The target is a DUF7661 domain-containing protein, possibly represented here by a single domain. Its site combines a helical stretch of aromatic and acidic residues with neighbouring strands and a loop.

Target sequence: MMIFNVFGRLIGVKRSEAGYLLFNVSGAEYKCSRIYDVIIPDFIAEDEIPQWLDDIYHEAATMEYPDVYRVE

Starting nanobody: QVQLQESGGGLVQPGGSLRLSCAASGFTLSTGLMYWVRQAPEKGLEWVSTISGYRGTTYYKDSVKGRFTVSRDNAKNTLYLQMNSLKPEDAAQYYCAKEEAYYDRDDGTLGATFYRGQGTQVTVSS

The two are predicted to dock like this:
Amino acid sequence: MMIFNVFGRLIGVKRSEAGYLLFNVSGAEYKCSRIYDVIIPDFIAEDEIPQWLDDIYHEAATMEYPDVYRVE
Amino acid sequence: QVQLQESGGGLVQPGGSLRLSCAASGFTLSTGLMYWVRQAPEKGLEWVSTISGYRGTTYYKDSVKGRFTVSRDNAKNTLYLQMNSLKPEDAAQYYCAKEEAYYDRDDGTLGATFYRGQGTQVTVSS
Repeated sequence: MMIFNVFGRLIGVKRSEAGYLLFNVSGAEYKCSRIYDVIIPDFIAEDEIPQWLDDIYHEAATMEYPDVYRVE
Repeated sequence: QVQLQESGGGLVQPGGSLRLSCAASGFTLSTGLMYWVRQAPEKGLEWVSTISGYRGTTYYKDSVKGRFTVSRDNAKNTLYLQMNSLKPEDAAQYYCAKEEAYYDRDDGTLGATFYRGQGTQVTVSS
């Protein structure tokens, strides 16, 4: 499972048949819970996911957490 | 309330052009995603094109690349689909759709809500 830092929050992303599954990731043990109402479409390549999430959620950017990047 | 209203459909000859419009209210076009989808008789909904929120990056179904152009006018809060070189297989009811994105700063949860207009008909006569 891929892990992204989205403006200071950890989001897990897993490839599926119809696109991607998203998870909240929390704590040092990487406890996960599903995010059901957010879709990353299958036409988005895995290396494009940080830019996609930044583009969609850019209003969440702050000076302390200005971007989205892959952690794992 | 989010509202979307499509217009600009009609009858064209093969090789012709149409420009669809989607008037939006109740949200800002520069957040989340805007889509064009279409539905032909006896077929499911088919994704056609997307324009992203902050950057306005455009994405197209392979069969329409080079023929269709999605764009937006943020001052008019309107989404457009310029359709050139139309083919009989492009005939469908076209819908604009919005994925309104939000970020919950308290728990860091990402979310979205999906909205769709009533559609506008595109017919391509042979």

All structures and binding effects are a prediction model's plausible estimates, not measurements. Residues are numbered sequentially along each chain, not by an antibody scheme. Initially, the binder's CDR2 meets the helix around target D55, while CDR3 reaches target R9, D37 and Y57. Each design modifies the current lead, at first the starting nanobody.

Consider Y54L/Y103W. Relative to the current lead, predicted affinity is lowered. Binder Y54 originally lies against target D55 and H58, and binder Y103 hydrogen-bonds to target R9. The mutations remove one ring and enlarge the other, but the variant has no reliable pose to show which matters.

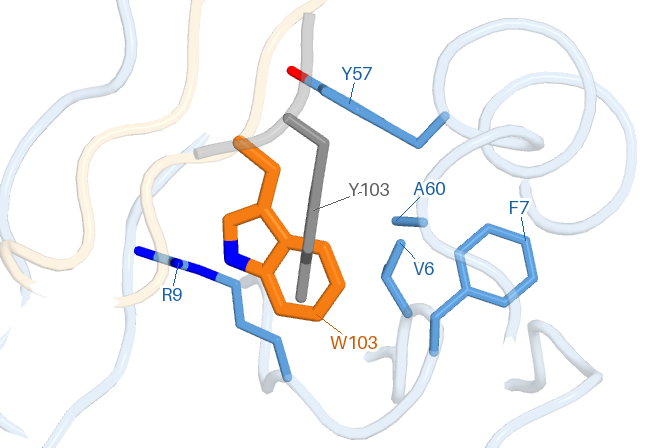
Y103W near target R9, Y57 and A60, with the old side chain gray, the new one orange and target residues blue. Only one of the repeated predictions is pictured each time, with dashes for its possible hydrogen bonds; the text follows the consensus of the predictions, so the two can differ.

Against the target, R55K/A112K is predicted to perform worse than the current lead. Binder R55 forms a salt bridge with target D54, and binder A112 pairs its backbone with target D37. Lysine might seem suited to both acidic neighbours, yet no dependable pose emerges, suggesting that charge alone is insufficient.

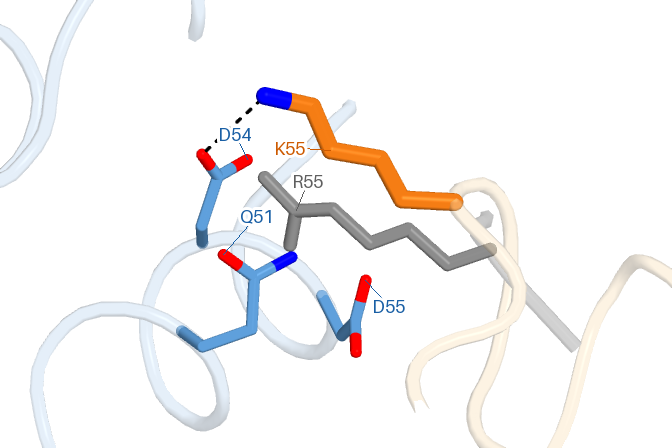
R55K beside target Q51, D54 and D55.

For T28S/L110F, predicted affinity rises, making it the current lead. Binder position 28 makes no lasting contact either way. In CDR3, F110 keeps leucine's contacts with target I11 and Y57, adds target V6 and R9, and forms a backbone hydrogen bond to target N24. The ring probably fills this patch between strand and helix more completely, although it is not tested alone.

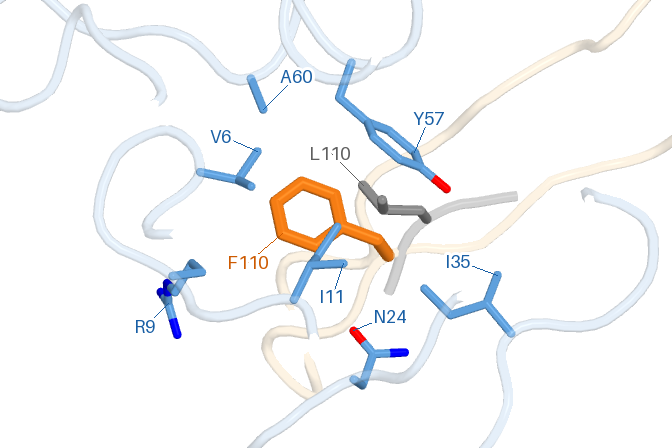
L110F among target V6, R9, I11, N24 and Y57.

The L33F/A101G/T109Y design is expected to bind far less tightly than the current lead. Binder L33 and A101 cover target W52, I56 and Y57 between them, while binder T109 touches target N24. The new rings may crowd the interface while glycine removes packing, but the variant cannot be placed reliably.

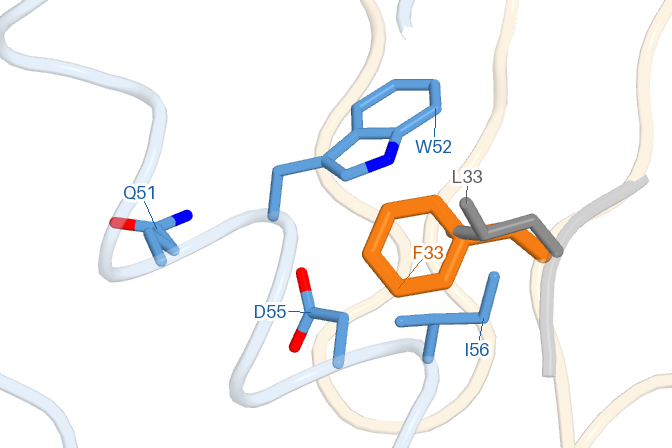
L33F overlaid on the earlier pose, near target W52 and I56.

Consider R55V/Y59F/T113G. Modelled affinity drops sharply, and the pose is uncertain. Valine cannot reproduce the salt bridges from binder R55 to target D54 and D55. Binder Y59, against target F43, I44 and E48, also loses its hydroxyl, and glycine replaces a threonine that only grazes target D37.

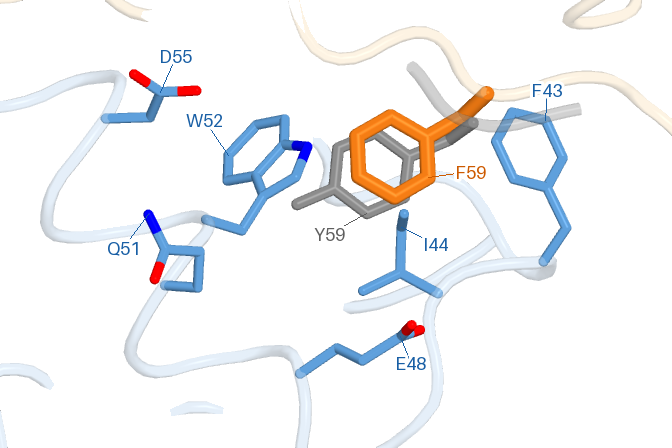
Y59F near target F43, I44 and E48.

Against the target, R55K/F110R performs far worse in the prediction, with no settled pose. Lysine preserves the charge facing target D54 and D55, whereas arginine replaces the ring covering target V6, I11 and Y57. A positive charge plausibly suits this largely hydrophobic patch poorly, especially beside target R9.

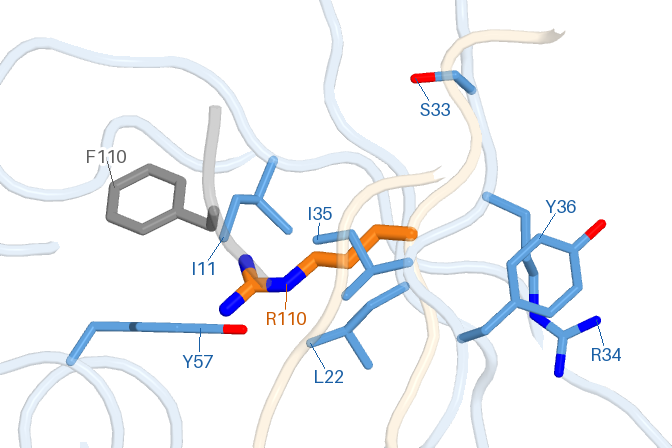
F110R overlaid on the earlier pose, near target I11, I35 and Y57.

For L33A/Y103F/F114Y, computed affinity rises, and all three mutations carry forward. Binder F103 gives up the hydrogen bond to target R9 but packs more widely, adding target V6, F7 and Y57. Binder A33 only brushes target W52 and I56, as binder Y114 does target I39. The pose shifts, pairing the backbones of binder G32 and target I56. The smaller alanine may permit this resettling, though no mutation can be credited individually.

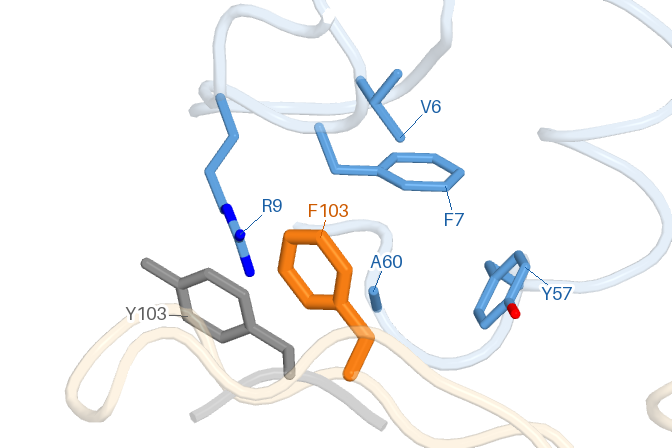
Y103F among target V6, F7, R9, Y57 and A60.

The G32L/R105I design is expected to bind much less tightly than the current lead. Binder G32 in CDR1 approaches target I56 backbone to backbone, possibly leaving no room for leucine, and binder R105 rests on target Y65. Without a trustworthy pose, either change could be responsible.

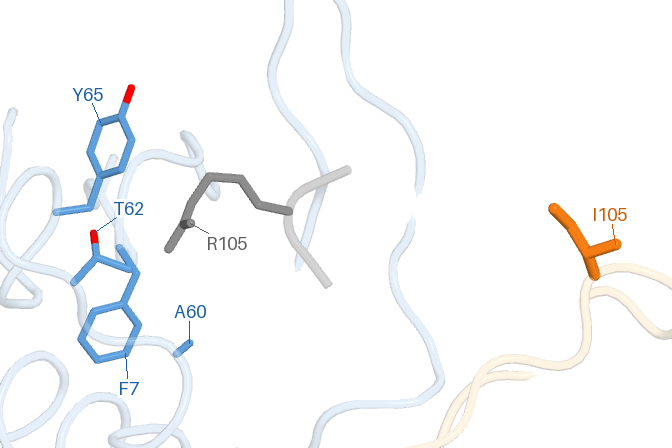
R105I overlaid on the earlier pose, near target A60 and Y65.

Consider R55K/E99I. Predicted affinity is essentially unchanged, so the current lead stays. Binder K55 touches target D55 but lacks arginine's salt bridges, while binder I99 packs against target V38 where glutamate made only glancing contacts nearby. In the shifted pose, binder Y35 and W47 reach target P41. Gains and losses may cancel.

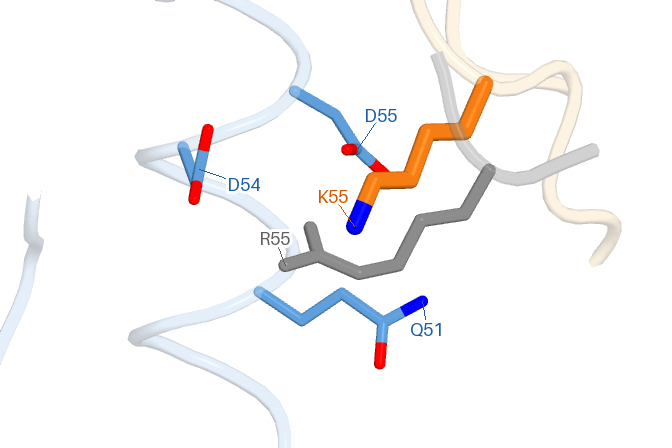
R55K near target Q51, D54 and D55.

Against the target, G108S/Y114F is predicted to fare worse. Binder S108 retains a backbone hydrogen bond to target R9 and adds packing, and binder F114 settles against target I39. These local contacts do not explain the decline, although elsewhere CDR3 loses contact with target F7 and Y65 and another hydrogen bond to target R9.

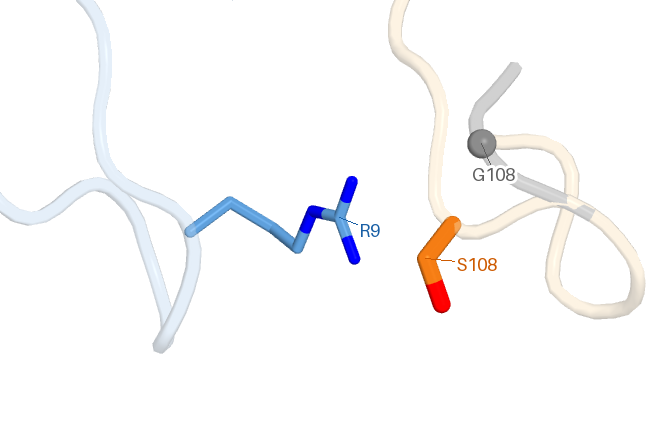
G108S beside target R9.

For Y102I/G108Y/F110V, modelled affinity falls steeply, leaving no clear pose. Valine is probably too short to span target R9, I11, I35, V38 and Y57 as binder F110 does. Replacing binder G108 could also distort the loop at target R9, whereas binder Y102 has only marginal contact with target Y57 to lose.

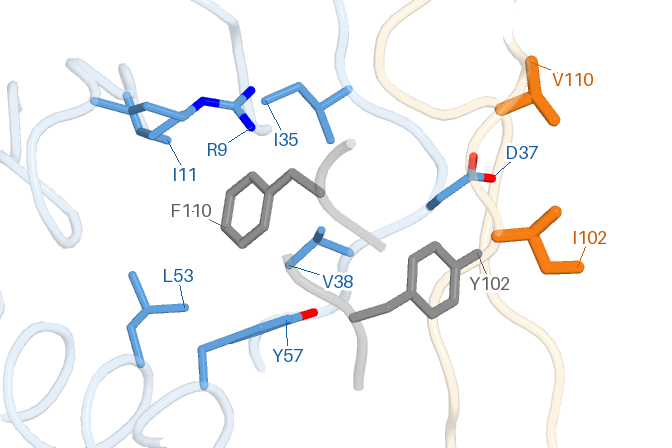
F110V and Y102I overlaid on the earlier pose, near target R9, I11, V38 and Y57.

The Y54T/F103W/D104W design is expected to bind far more weakly. Binder Y54 packs against and hydrogen-bonds to target H58, which threonine is unlikely to reach. Adjacent tryptophans may also overfill the region around target R9, where binder F103 fits and D104 hardly touches. No reliable pose confirms either explanation.

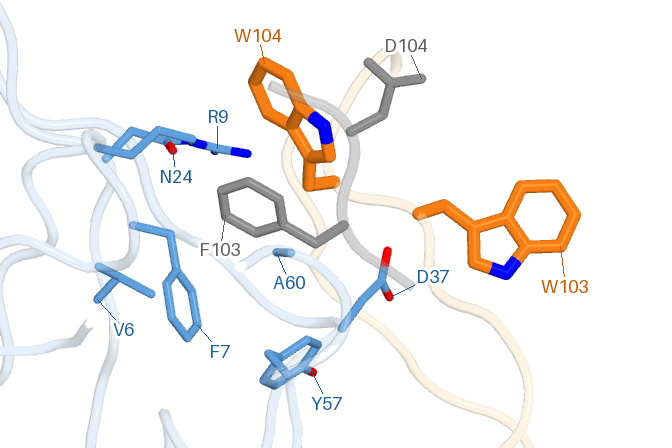
F103W and D104W overlaid on the earlier pose, near target F7, R9 and Y57.

Consider E99L/A112G. Predicted affinity is raised, and this design becomes the current lead. Binder L99 packs against target V38, while binder G112 gives up alanine's backbone pairing with target D37. Binder Y35 gains a hydrogen bond to the target I39 backbone and contact with target P41, although binder G32 loses its bond to target I56. Removing a charge beside hydrophobic residues and loosening CDR3 may together improve the fit to the target loop.

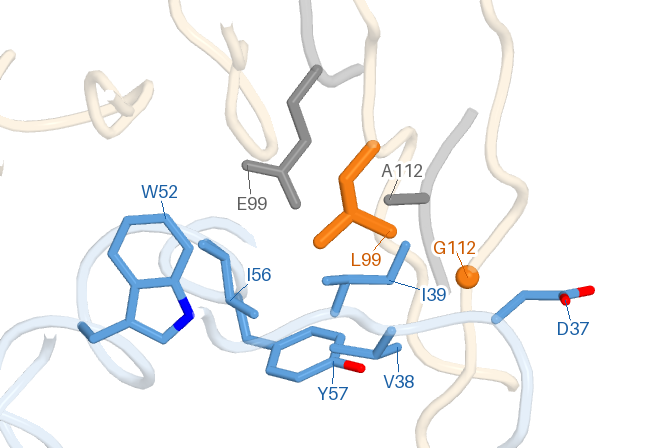
E99L and A112G near target D37, V38 and I39.

Against the target, T31H/Y35Q/T109I is computed to perform far worse. Binder H31 gains a hydrogen bond to target E59, and binder I109 still touches target N24. Binder Q35, however, loses tyrosine's contacts with target I39, P41 and W52, and framework W47 also leaves the first two. This loss along the target loop is the likeliest cause.

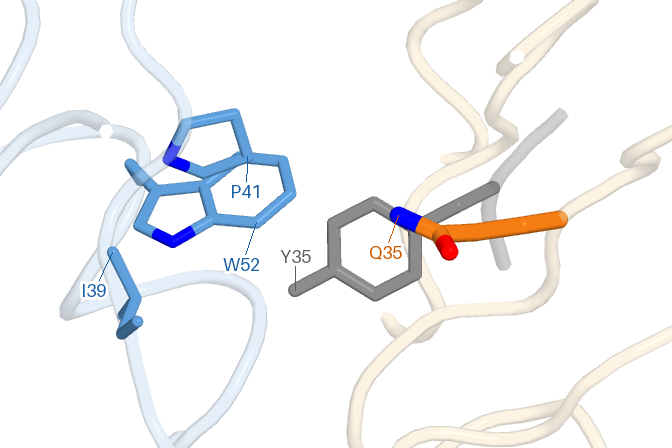
Y35Q near target I39, P41 and W52.

For R55G/D107L, predicted affinity falls. Glycine removes the salt bridges to target D54 and D55 and the packing against target Q51. Binder position 107 makes no persistent contact before or after, so the missing arginine is the more probable explanation.

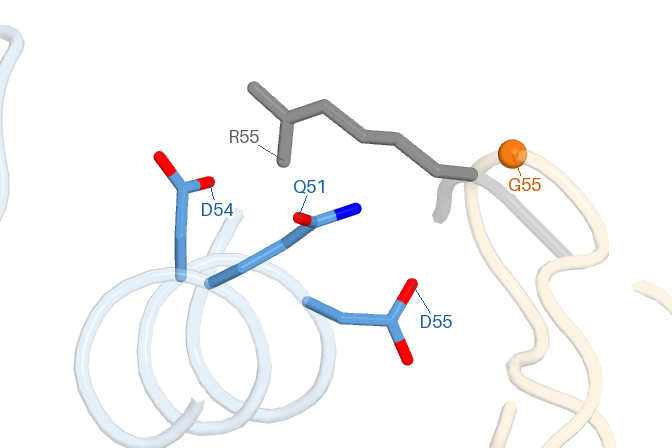
R55G beside target Q51, D54 and D55.

The Y35I/Y114W design is expected to bind less tightly than the current lead. Binder W114 trades contact with target I39 for packing and a hydrogen bond at target D37, while binder I35 loses hold of target I39, P41 and W52. The new bond apparently cannot compensate.

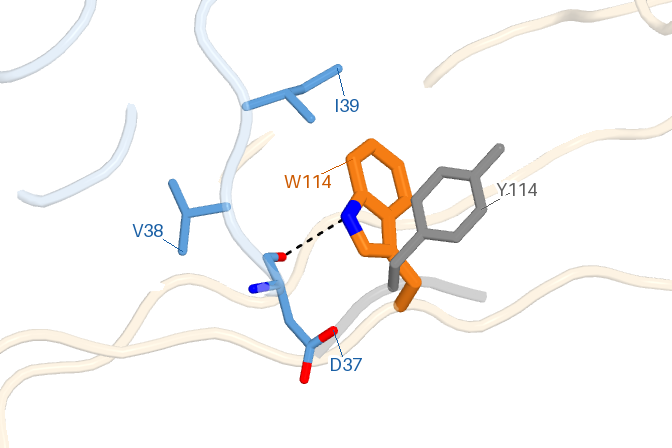
Y114W beside target D37, V38 and I39.

Consider F110R/G112A. Modelled affinity is greatly lowered, and the pose is unresolved. Alanine restores a residue tolerated earlier beside target D37. Suspicion therefore falls on arginine, which again replaces the ring covering target V6, R9, I11 and Y57.

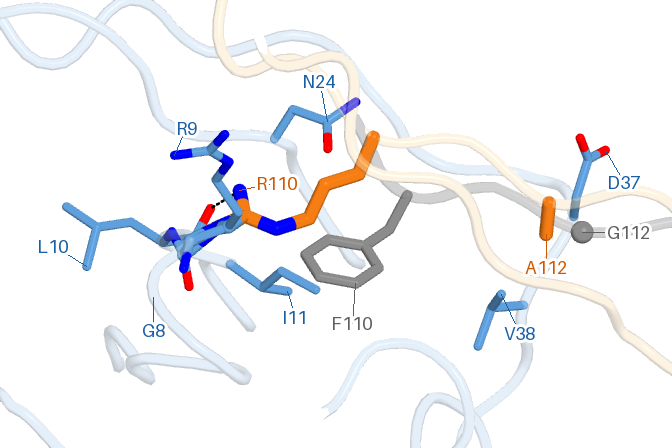
F110R and G112A near target R9, I11, N24 and D37.

Against the target, L99E/F103Y/Y114F is predicted to perform worse. These reversions give binder E99 a hydrogen bond to the target I39 backbone, binder Y103 one to target R9, and binder F114 contact with target D37 and I39. Binder Y35 meanwhile loses its bond to that backbone and its contact with target W52. The added polar bonds may not repay the cost of shedding water.

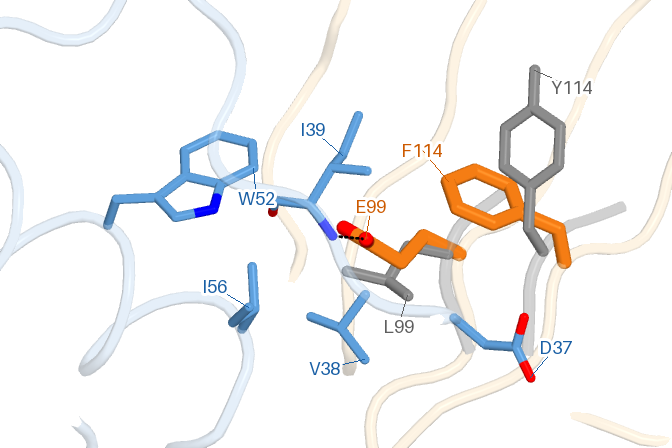
L99E and Y114F near target D37, V38, I39 and W52.

For S52R/Y54S, computed affinity falls sharply. Binder R52 replaces serine's hydrogen bond to target D55 with a salt bridge, but binder S54 loses tyrosine's contacts with target D55 and H58. Binder Y35 also loses its bond to target I39. The missing ring, the bulkier arginine or both may unsettle the interface.

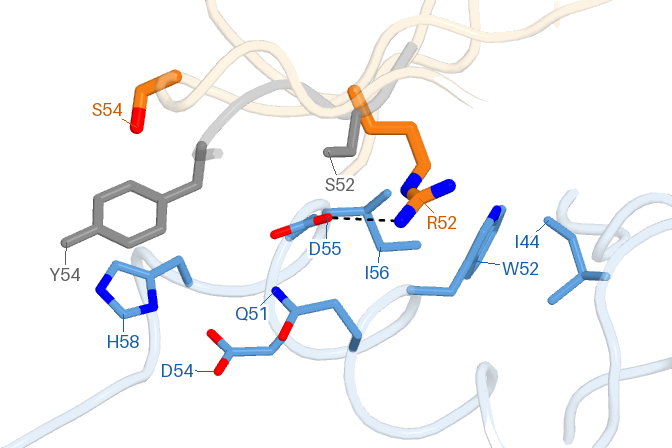
S52R and Y54S near target W52, D55 and H58.

The best design overall is T28S/L33A/E99L/Y103F/L110F/A112G/F114Y, which has a confidently modelled interface and is predicted to bind far better than the starting nanobody.

Final sequence: QVQLQESGGGLVQPGGSLRLSCAASGFSLSTGAMYWVRQAPEKGLEWVSTISGYRGTTYYKDSVKGRFTVSRDNAKNTLYLQMNSLKPEDAAQYYCAKLEAYFDRDDGTFGGTYYRGQGTQVTVSS

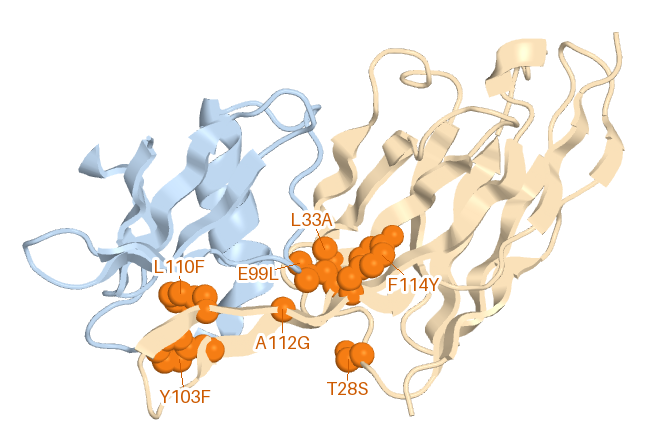
The final complex, with the target pale blue, the binder pale orange and side chains that differ from the start as orange spheres.

The predictions favor a binder that covers three neighbouring surfaces, although every preference is inferred from combined mutations. On the strand-side patch, they favor phenylalanine at binder 110, against target V6, R9, I11 and Y57, and at binder 103, against target R9 and A60. Along the target loop from V38 to I44, they favor leucine at binder 99 and the aromatic binder residues Y35, W47, Y59 and Y114, with Y35 also bonding to the target backbone. On the helix, they favor a small polar residue at binder 52 facing target D55, tyrosine at binder 54 against target H58, and arginine at binder 55 bridging target D54 and D55, though lysine is tolerated in one combination.

The predictions disfavor a charged or short side chain at binder 110, tryptophan at 103, bulk at 32 and 33, and loss of the tyrosines at 35 and 54. An added hydrogen bond or salt bridge does not appear to help when it comes at the expense of this aromatic packing.